Side-chain substitutions in a minibinder against a DUF2087 domain-containing protein

A helical methionine lay at the heart of the site on the target, a DUF2087 domain-containing protein from a Candidatus Saccharibacteria bacterium. Both helices of the 72-residue starting binder gathered around its flexible, nonpolar side chain. The structures and binding outcomes described here were all predicted by computation, and none was measured.

Target sequence: MVDMLLRFVNSEGQLVQWPAKQSNQSLVLMYLAGKFERDRMYTEREVNEVLKQWHTYGDWATVRRALVDHGFLIRDRNGTNYQVPKPASEQ

Starting binder sequence: NNSGYEEFEVELDGKKYIIRLDRKKRKVYLLDENGKVLKEYKAAEAGSKYAMLFNFAQYAGIDVEAVIKALQ

Here is the predicted structure of the unmutated complex.
């Protein structure tokens, strides 16, 4: 396991605290974004269920908002569905 | 001026590779240790460098933790 993640993630792979530094927040978000399936649409409830599995302290709304704000997840215009971003081209 | 892109060394299955992030062009490349371009990715949307690197890792089949290790 990556050394910085050991400070914020337990042995079961769950986030146990939100980092104070934005750079550490970004690395933790990269880790959590990897728990979402590519090519799948999620409802907000389904996003919350993934986050509940991968963090321990009951504040999934903060993590979900950060995932969207930084561009790890894309929320549709109605705010009802989320997905992992797709590439513009494949060459 | 080339100050617009960054390179990160990553190790995948015991071999060294380079990830090149060109934020001006919204492009990310996977290079072998000799500089040969193995994969090229263009981001469809603006995002942080971390989101661009994550999305590239997913596209290229790269272990996200290997990328995080390179960035820490």
């Amino acid at each position: 396991m990556v050394d910085m993640l050991l400070r914020f993630v337990n042995s079961e792979g769950q986030l146990v605290q939100w980092p104070a530094k934005q750079s550490n927040q970004s690395l933790v978000l990269m880790y959590l974004a990897g728990k979402f399936e590519r090519d799948r649409m999620y409802t907000e409830r389904e996003v919350n269920e993934v986050l509940k599995q991968w963090h321990t302290y009951g504040d999934w709304a903060t993590v979900r908002r950060a995932l969207v704000d930084h561009g790890f997840l894309i929320r549709d215009r109605n705010g009802t569905n989320y997905q992992v971003p797709k590439p513009a081209s494949e060459q | 001026n080339n100050s617009g892109y960054e390179e990160f060394e990553v190790e995948l299955d015991g071999k060294k590779y380079i990830i090149r992030l060109d934020r001006k062009k919204r492009k990310v490349y996977l290079l072998d240790e000799n500089g040969k371009v193995l994969k090229e990715y263009k981001a469809a949307e603006a995002g942080s460098k971390y989101a661009m690197l994550f999305n590239f890792a997913q596209y290229a089949g790269i272990d996200v933790e290997a990328v995080i290790k390179a960035l820490q």

The methionine, target M30, was met by Y50 and F54 from binder helix 1 and by V64, V67, I68 and L71 from binder helix 2. Binder strand 4 lay against target loop residues P87 and A88. Below, residues belong to the binder unless marked as the target's. Each mutant was made from, and compared with, the parent sequence, meaning the best design at that point.

1. The combination of E to W at position 40, K to I at position 42 and F to D at position 54 was predicted to be strongly deleterious. No reliable binding pose emerged. F54 had rested on target M30, A33, G34 and F72, where burying a carboxylate would probably be costly, although the two strand substitutions may have contributed.

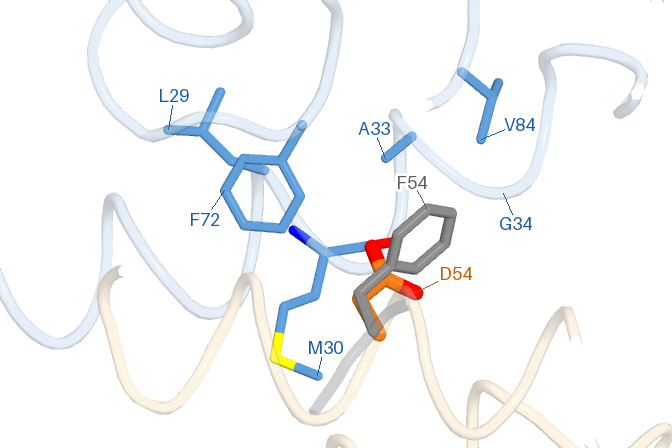
F to D at position 54, overlaid on the parent pose, with the old side chain gray, the new one orange and target residues including M30, A33 and F72 blue. Dashes in these pictures mark polar contacts in a single prediction; some don't hold up in repeat predictions, and the text doesn't count them.

2. Substituting Y to S at position 41, S to L at position 48 and Y to F at position 59 was predicted to destabilize the complex greatly. The mutant could not be placed with confidence. Both tyrosines had contacted target P87, so support for that loop may have weakened.

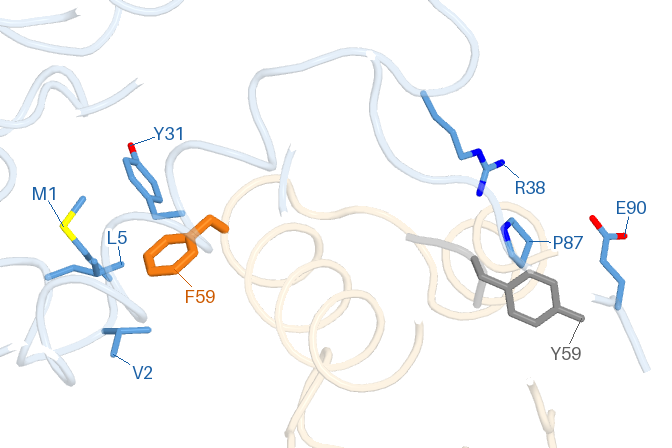
Y to F at position 59, overlaid on the parent pose, with target R38, P87 and E90.

3. A strongly deleterious effect was predicted for Y to M at position 50, L to K at position 53 and Y to F at position 59. Y50 had spanned target S26, L27 and M30, whereas methionine reached only the last. K53 made no persistent contact, and F59 lay along target P85 to P87. Thinner coverage of the target helix was a plausible cause.

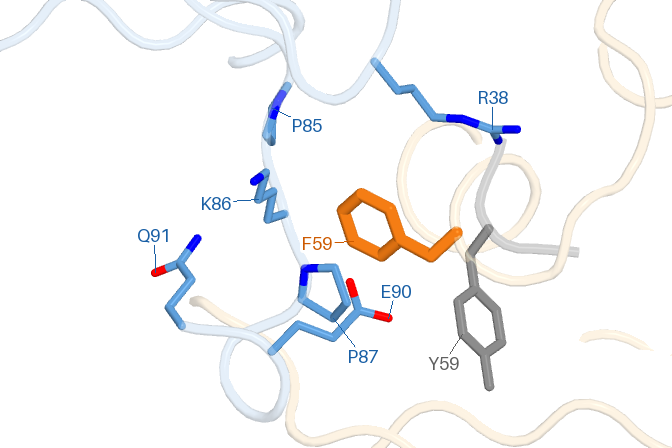
Y to F at position 59, with target P85, K86, P87 and E90.

4. The mutant with A to P at position 51, L to I at position 53 and L to I at position 71 was predicted to be deleterious. Positions 51 and 71 kept their partners, so the contacts explained little, though V67 left target M30. Proline and the β-branched isoleucines may have suited the helices poorly.

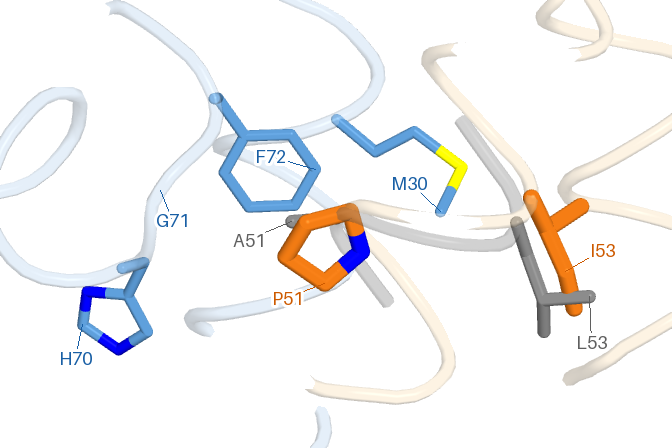
A to P at position 51 and L to I at position 53, with target M30, G71 and F72.

5. Pairing F to Y at position 54 with I to V at position 68 was predicted to destabilize the complex. Y54 gained a hydrogen bond to the backbone of target G34, but the shorter V68 lost target L5, M30 and Y31. V64 and V67 also left target M30, suggesting looser packing along helix 2.

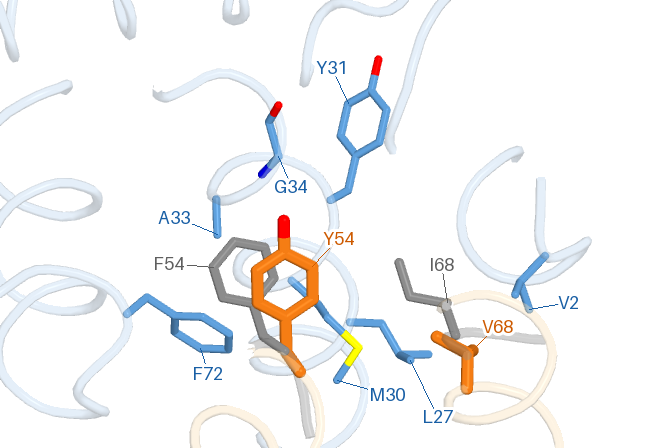
F to Y at position 54 and I to V at position 68, with target V2, L27, M30 and G34.

6. Together, A to G at position 43 and F to Y at position 54 were predicted to be beneficial, and this mutant became the parent sequence. Y54 hydrogen-bonded to the backbone of target A33 while staying against target F72. S48 gained contacts with target H70, although the hold on target A88 loosened. The contrast with mutant 5 suggested that valine had been the liability there, but tyrosine's effect was not separated from glycine's.

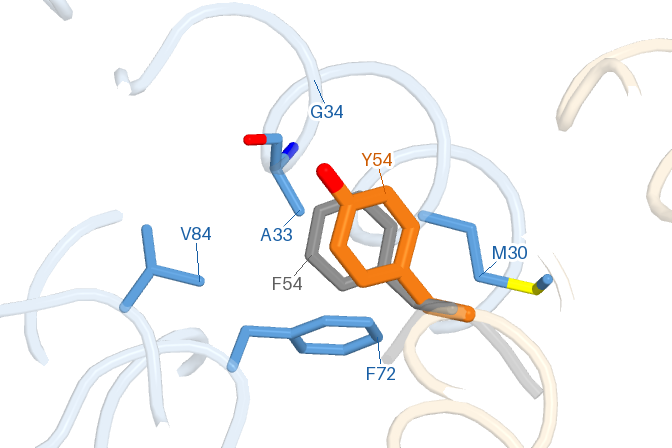
F to Y at position 54, with target A33, G34 and F72.

7. Changing K to Y at position 42, Y to H at position 50 and A to Y at position 51 was predicted to be highly deleterious. The binding pose became uncertain. A51 had sat close to target G71 and F72, probably leaving little room for a ring, and histidine offered less nonpolar surface than Y50.

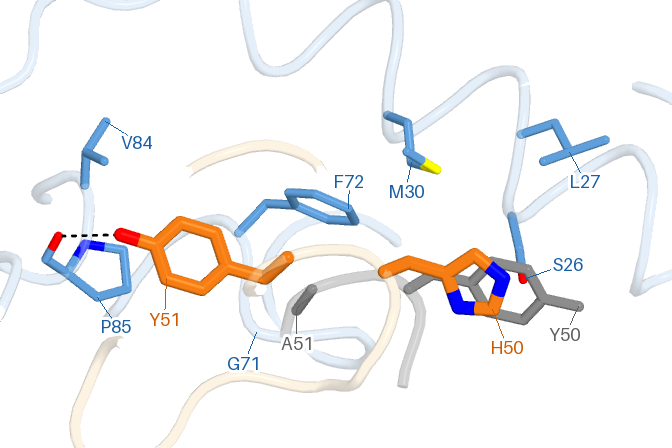
Y to H at position 50 and A to Y at position 51, with target L27, M30, G71 and F72.

8. The substitutions L to V at position 38, G to P at position 47 and Q to M at position 58 were predicted to stabilize the complex, and all were carried forward. In the loop before helix 1, P47 settled against target H70 and G71, which glycine had only grazed, while S48 let go of target H70. Position 58 exchanged target R38 for target E37 and V84, and V38 made no lasting contact. Added nonpolar packing and a stiffer loop could both have helped.

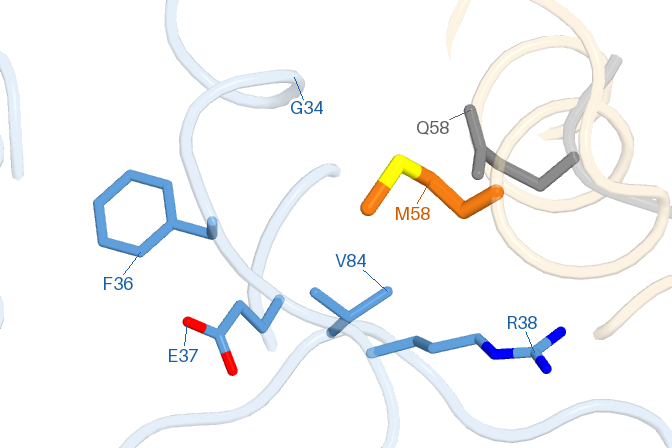
Q to M at position 58, with target E37, R38 and V84.

9. Marked destabilization was predicted for A to M at position 51, M to K at position 58 and L to I at position 71. K58 hydrogen-bonded to the backbone of target G34 and F36, but brought a charge near nonpolar target V84. M51 and I71 kept the existing partners, while P47 lost target G71 and Y50 lost target M30, perhaps through crowding by the larger residue 51.

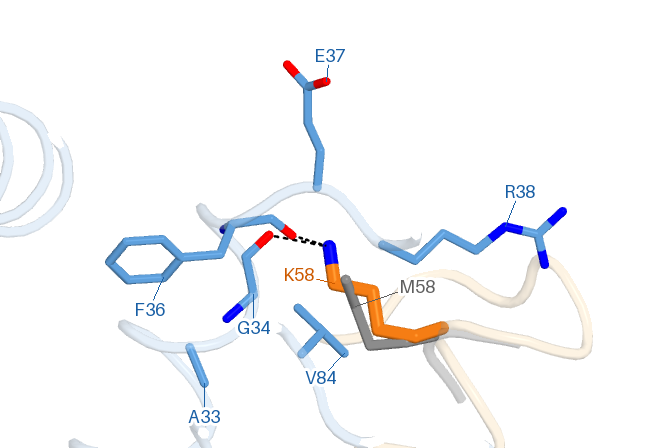
M to K at position 58, with target G34, F36, R38 and V84.

10. Introducing Y to L at position 54 and I to L at position 68 was predicted to be strongly deleterious. L54 lacked the hydrogen bond to target A33 and no longer reached target V84. L68 lost target L5, L27 and Y31, suggesting that this patch was sensitive to shape as well as hydrophobicity.

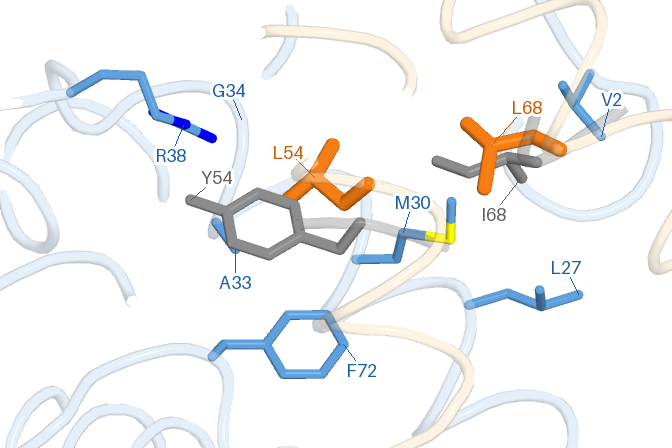
Y to L at position 54 and I to L at position 68, with target V2, M30, A33 and F72.

11. With K to E at position 42, Y to F at position 59 and I to K at position 68, the complex was predicted to be severely destabilized. No dependable pose was obtained. Lysine probably fitted badly among the nonpolar partners of I68, and phenylalanine lacked the hydroxyl of Y59, which had been hydrogen-bonded to target D39.

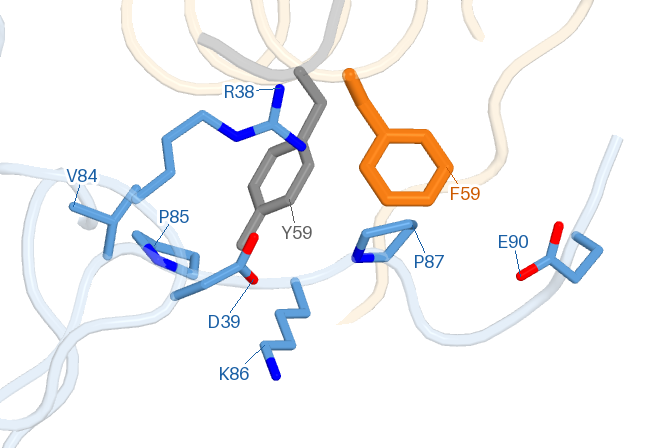
Y to F at position 59, with target R38, D39 and P87.

12. The set of K to M at position 42, Y to F at position 59 and E to L at position 65 was predicted to be highly deleterious. F59 kept target P87 but lost target R38, D39 and K86, and M42 only brushed target A88 and S89. L65 still met target Y31, so the cost seemed to lie along the target's loops.

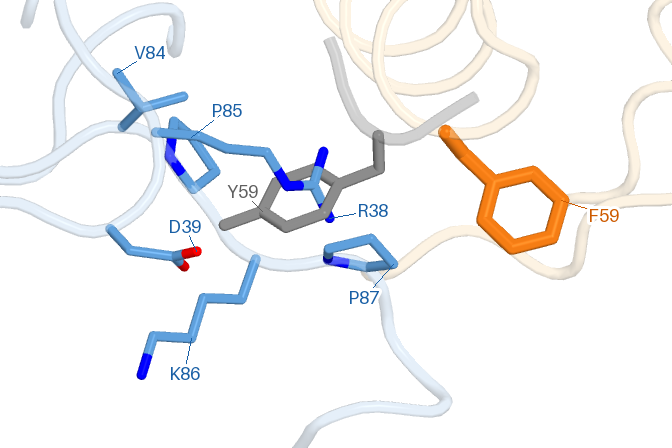
Y to F at position 59, with target R38, D39, K86 and P87.

13. The pair Y to H at position 41 and K to Q at position 69 was predicted to be neutral, and the parent sequence was retained. H41 still lay against target P87 and Q69 against target V2, suggesting that a different ring and an uncharged polar chain could serve at these positions.

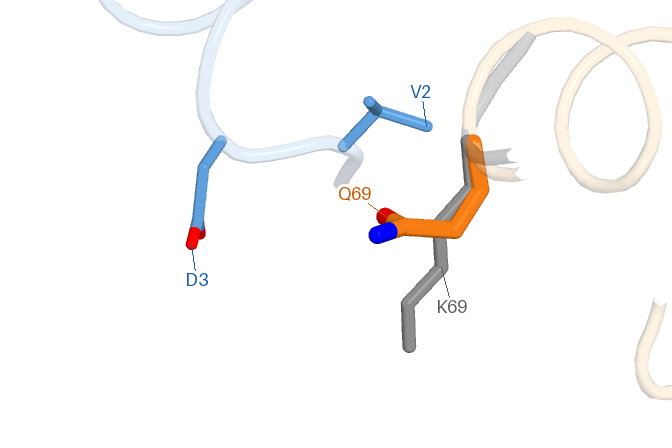
K to Q at position 69, with target V2 and D3.

14. Substituting A to W at position 44, P to L at position 47 and Y to W at position 54 was predicted to destabilize the complex greatly. W44 gained packing against target K86 and P87, but L47 gave up most of proline's contact. W54 kept tyrosine's neighbours without the hydrogen bond to target A33, and Y59 lost its bonds to target R38 and D39. The added bulk apparently did not offset these losses.

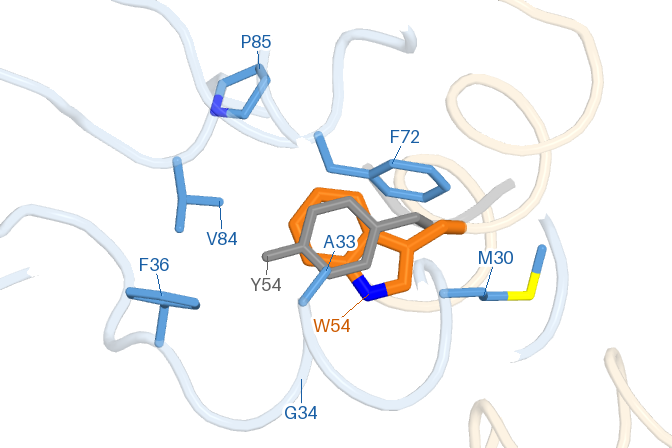
Y to W at position 54, with target M30, A33, F72 and V84.

15. A large deleterious effect was predicted for P to F at position 47, Y to F at position 50 and N to D at position 55. The binder found no well-defined placement. N55 had hydrogen-bonded to the backbone of target P85, and aspartate could not donate such a bond, though any of the three substitutions might have been responsible.

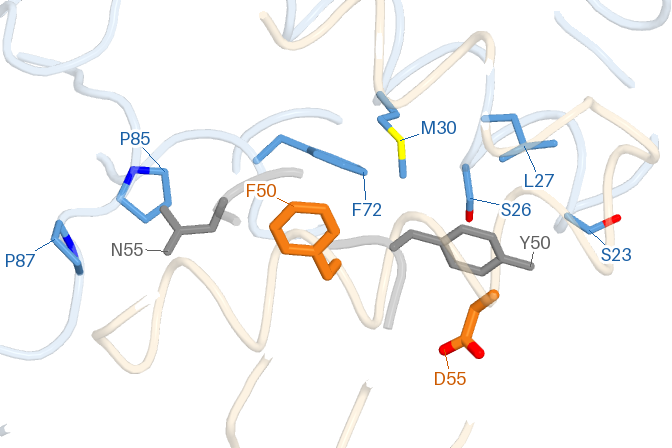
Y to F at position 50 and N to D at position 55, overlaid on the parent pose, with target S26, L27, M30 and P85.

16. The mutant carrying A to L at position 44, N to P at position 55 and M to L at position 58 was predicted to be deleterious. L44 reached target P87 and L58 retained target V84. P55 touched target P85 without hydrogen-bonding to it and may have distorted helix 1, where Y50 lost target M30.

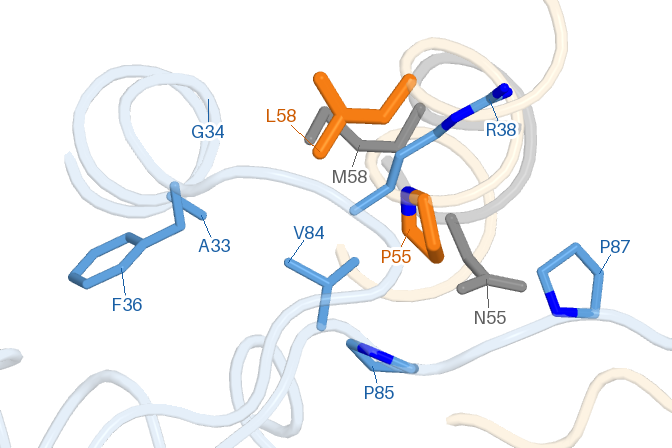
M to L at position 58 and N to P at position 55, with target V84, P85 and P87.

17. Combining N to S at position 55, A to Y at position 60 and D to P at position 63 was predicted to be beneficial, giving a new parent sequence. S55 stayed against target P85 without the hydrogen bond, Y60 only skimmed target R38, and P63 made no steady contact. Elsewhere, Y54 gained target P85, V64 gained target G34 and V67 gained target M30, although Y59 lost target D39. The benefit may have been indirect, perhaps with proline setting the loop before helix 2.

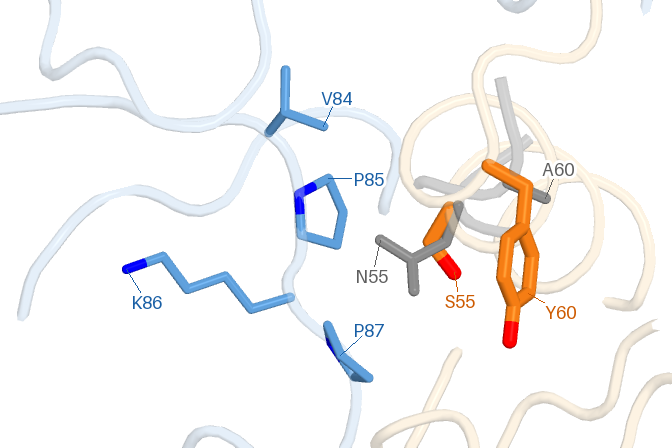
N to S at position 55 and A to Y at position 60, with target V84, P85, K86 and P87.

18. Changing Y to K at position 41, Y to I at position 50 and S to D at position 55 was predicted to be strongly deleterious. No trustworthy pose resulted. Possible causes were the removal of rings from target P87 and the target M30 patch, and a new charge beside target P85.

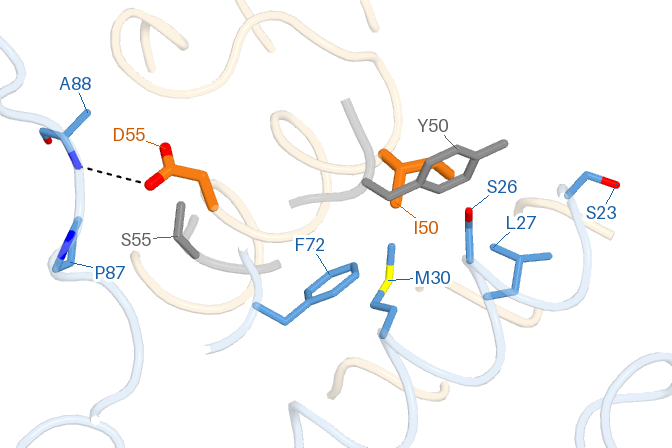
Y to I at position 50 and S to D at position 55, with target S26, L27, M30 and F72.

19. Severe destabilization was predicted for A to G at position 44, M to Q at position 58 and E to F at position 65. F65 added target V2 and L5, and Q58 made a backbone hydrogen bond to target R38. However, position 58 lost target V84, S55 lost target P85 and V67 lost target M30, which suggested that this packing mattered more than the gains.

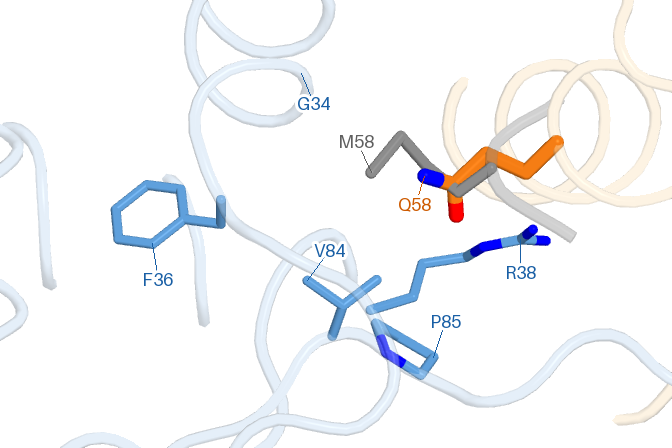
M to Q at position 58, with target R38, V84 and P85.

Mutant 17 was the best design overall and was predicted to form a much more stable complex than the starting binder, in a confidently modelled pose. It carried V38, G43, P47, Y54, S55, M58, Y60 and P63, accumulated from mutants 6, 8 and 17.

Final binder sequence: NNSGYEEFEVELDGKKYIIRLDRKKRKVYLLDENGKVVKEYKGAEAPSKYAMLYSFAMYYGIPVEAVIKALQ

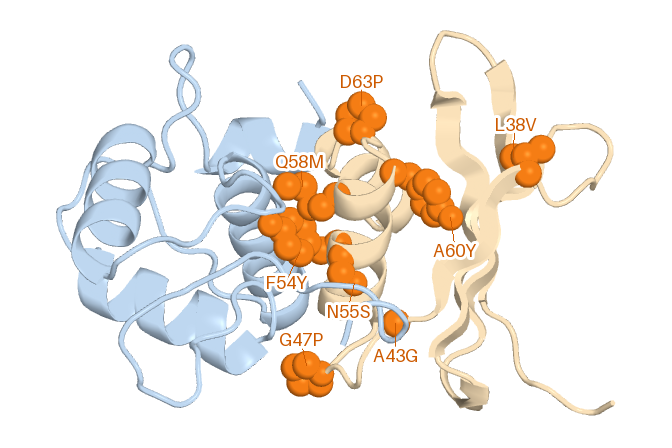
The whole final complex, with the target pale blue, the binder pale orange and side chains that differ from the start as orange spheres.

The predictions favored a closely fitted, largely nonpolar surface around target M30, although substitutions always came in groups and each positional preference remained an inference. Y50 covered target S26, L27, M30 and F72. Y54 combined aromatic packing with a hydrogen bond to the backbone of target A33. I68, supported by V67 and L71, filled the patch around target L5, L27 and Y31 more fully than valine or leucine did.

Around this core, the predictions favored proline at position 47 and a small alanine at 51 against target G71, uncharged serine or asparagine at 55 beside target P85, and methionine at 58 on target V84. Target P87 was best met by tyrosine at 59 and by tyrosine or histidine at 41. Disfavored designs placed charges at 54, 55, 58 or 68, put proline within helix 1, enlarged residue 47 or 51, replaced Y50, or removed the hydroxyl of Y59.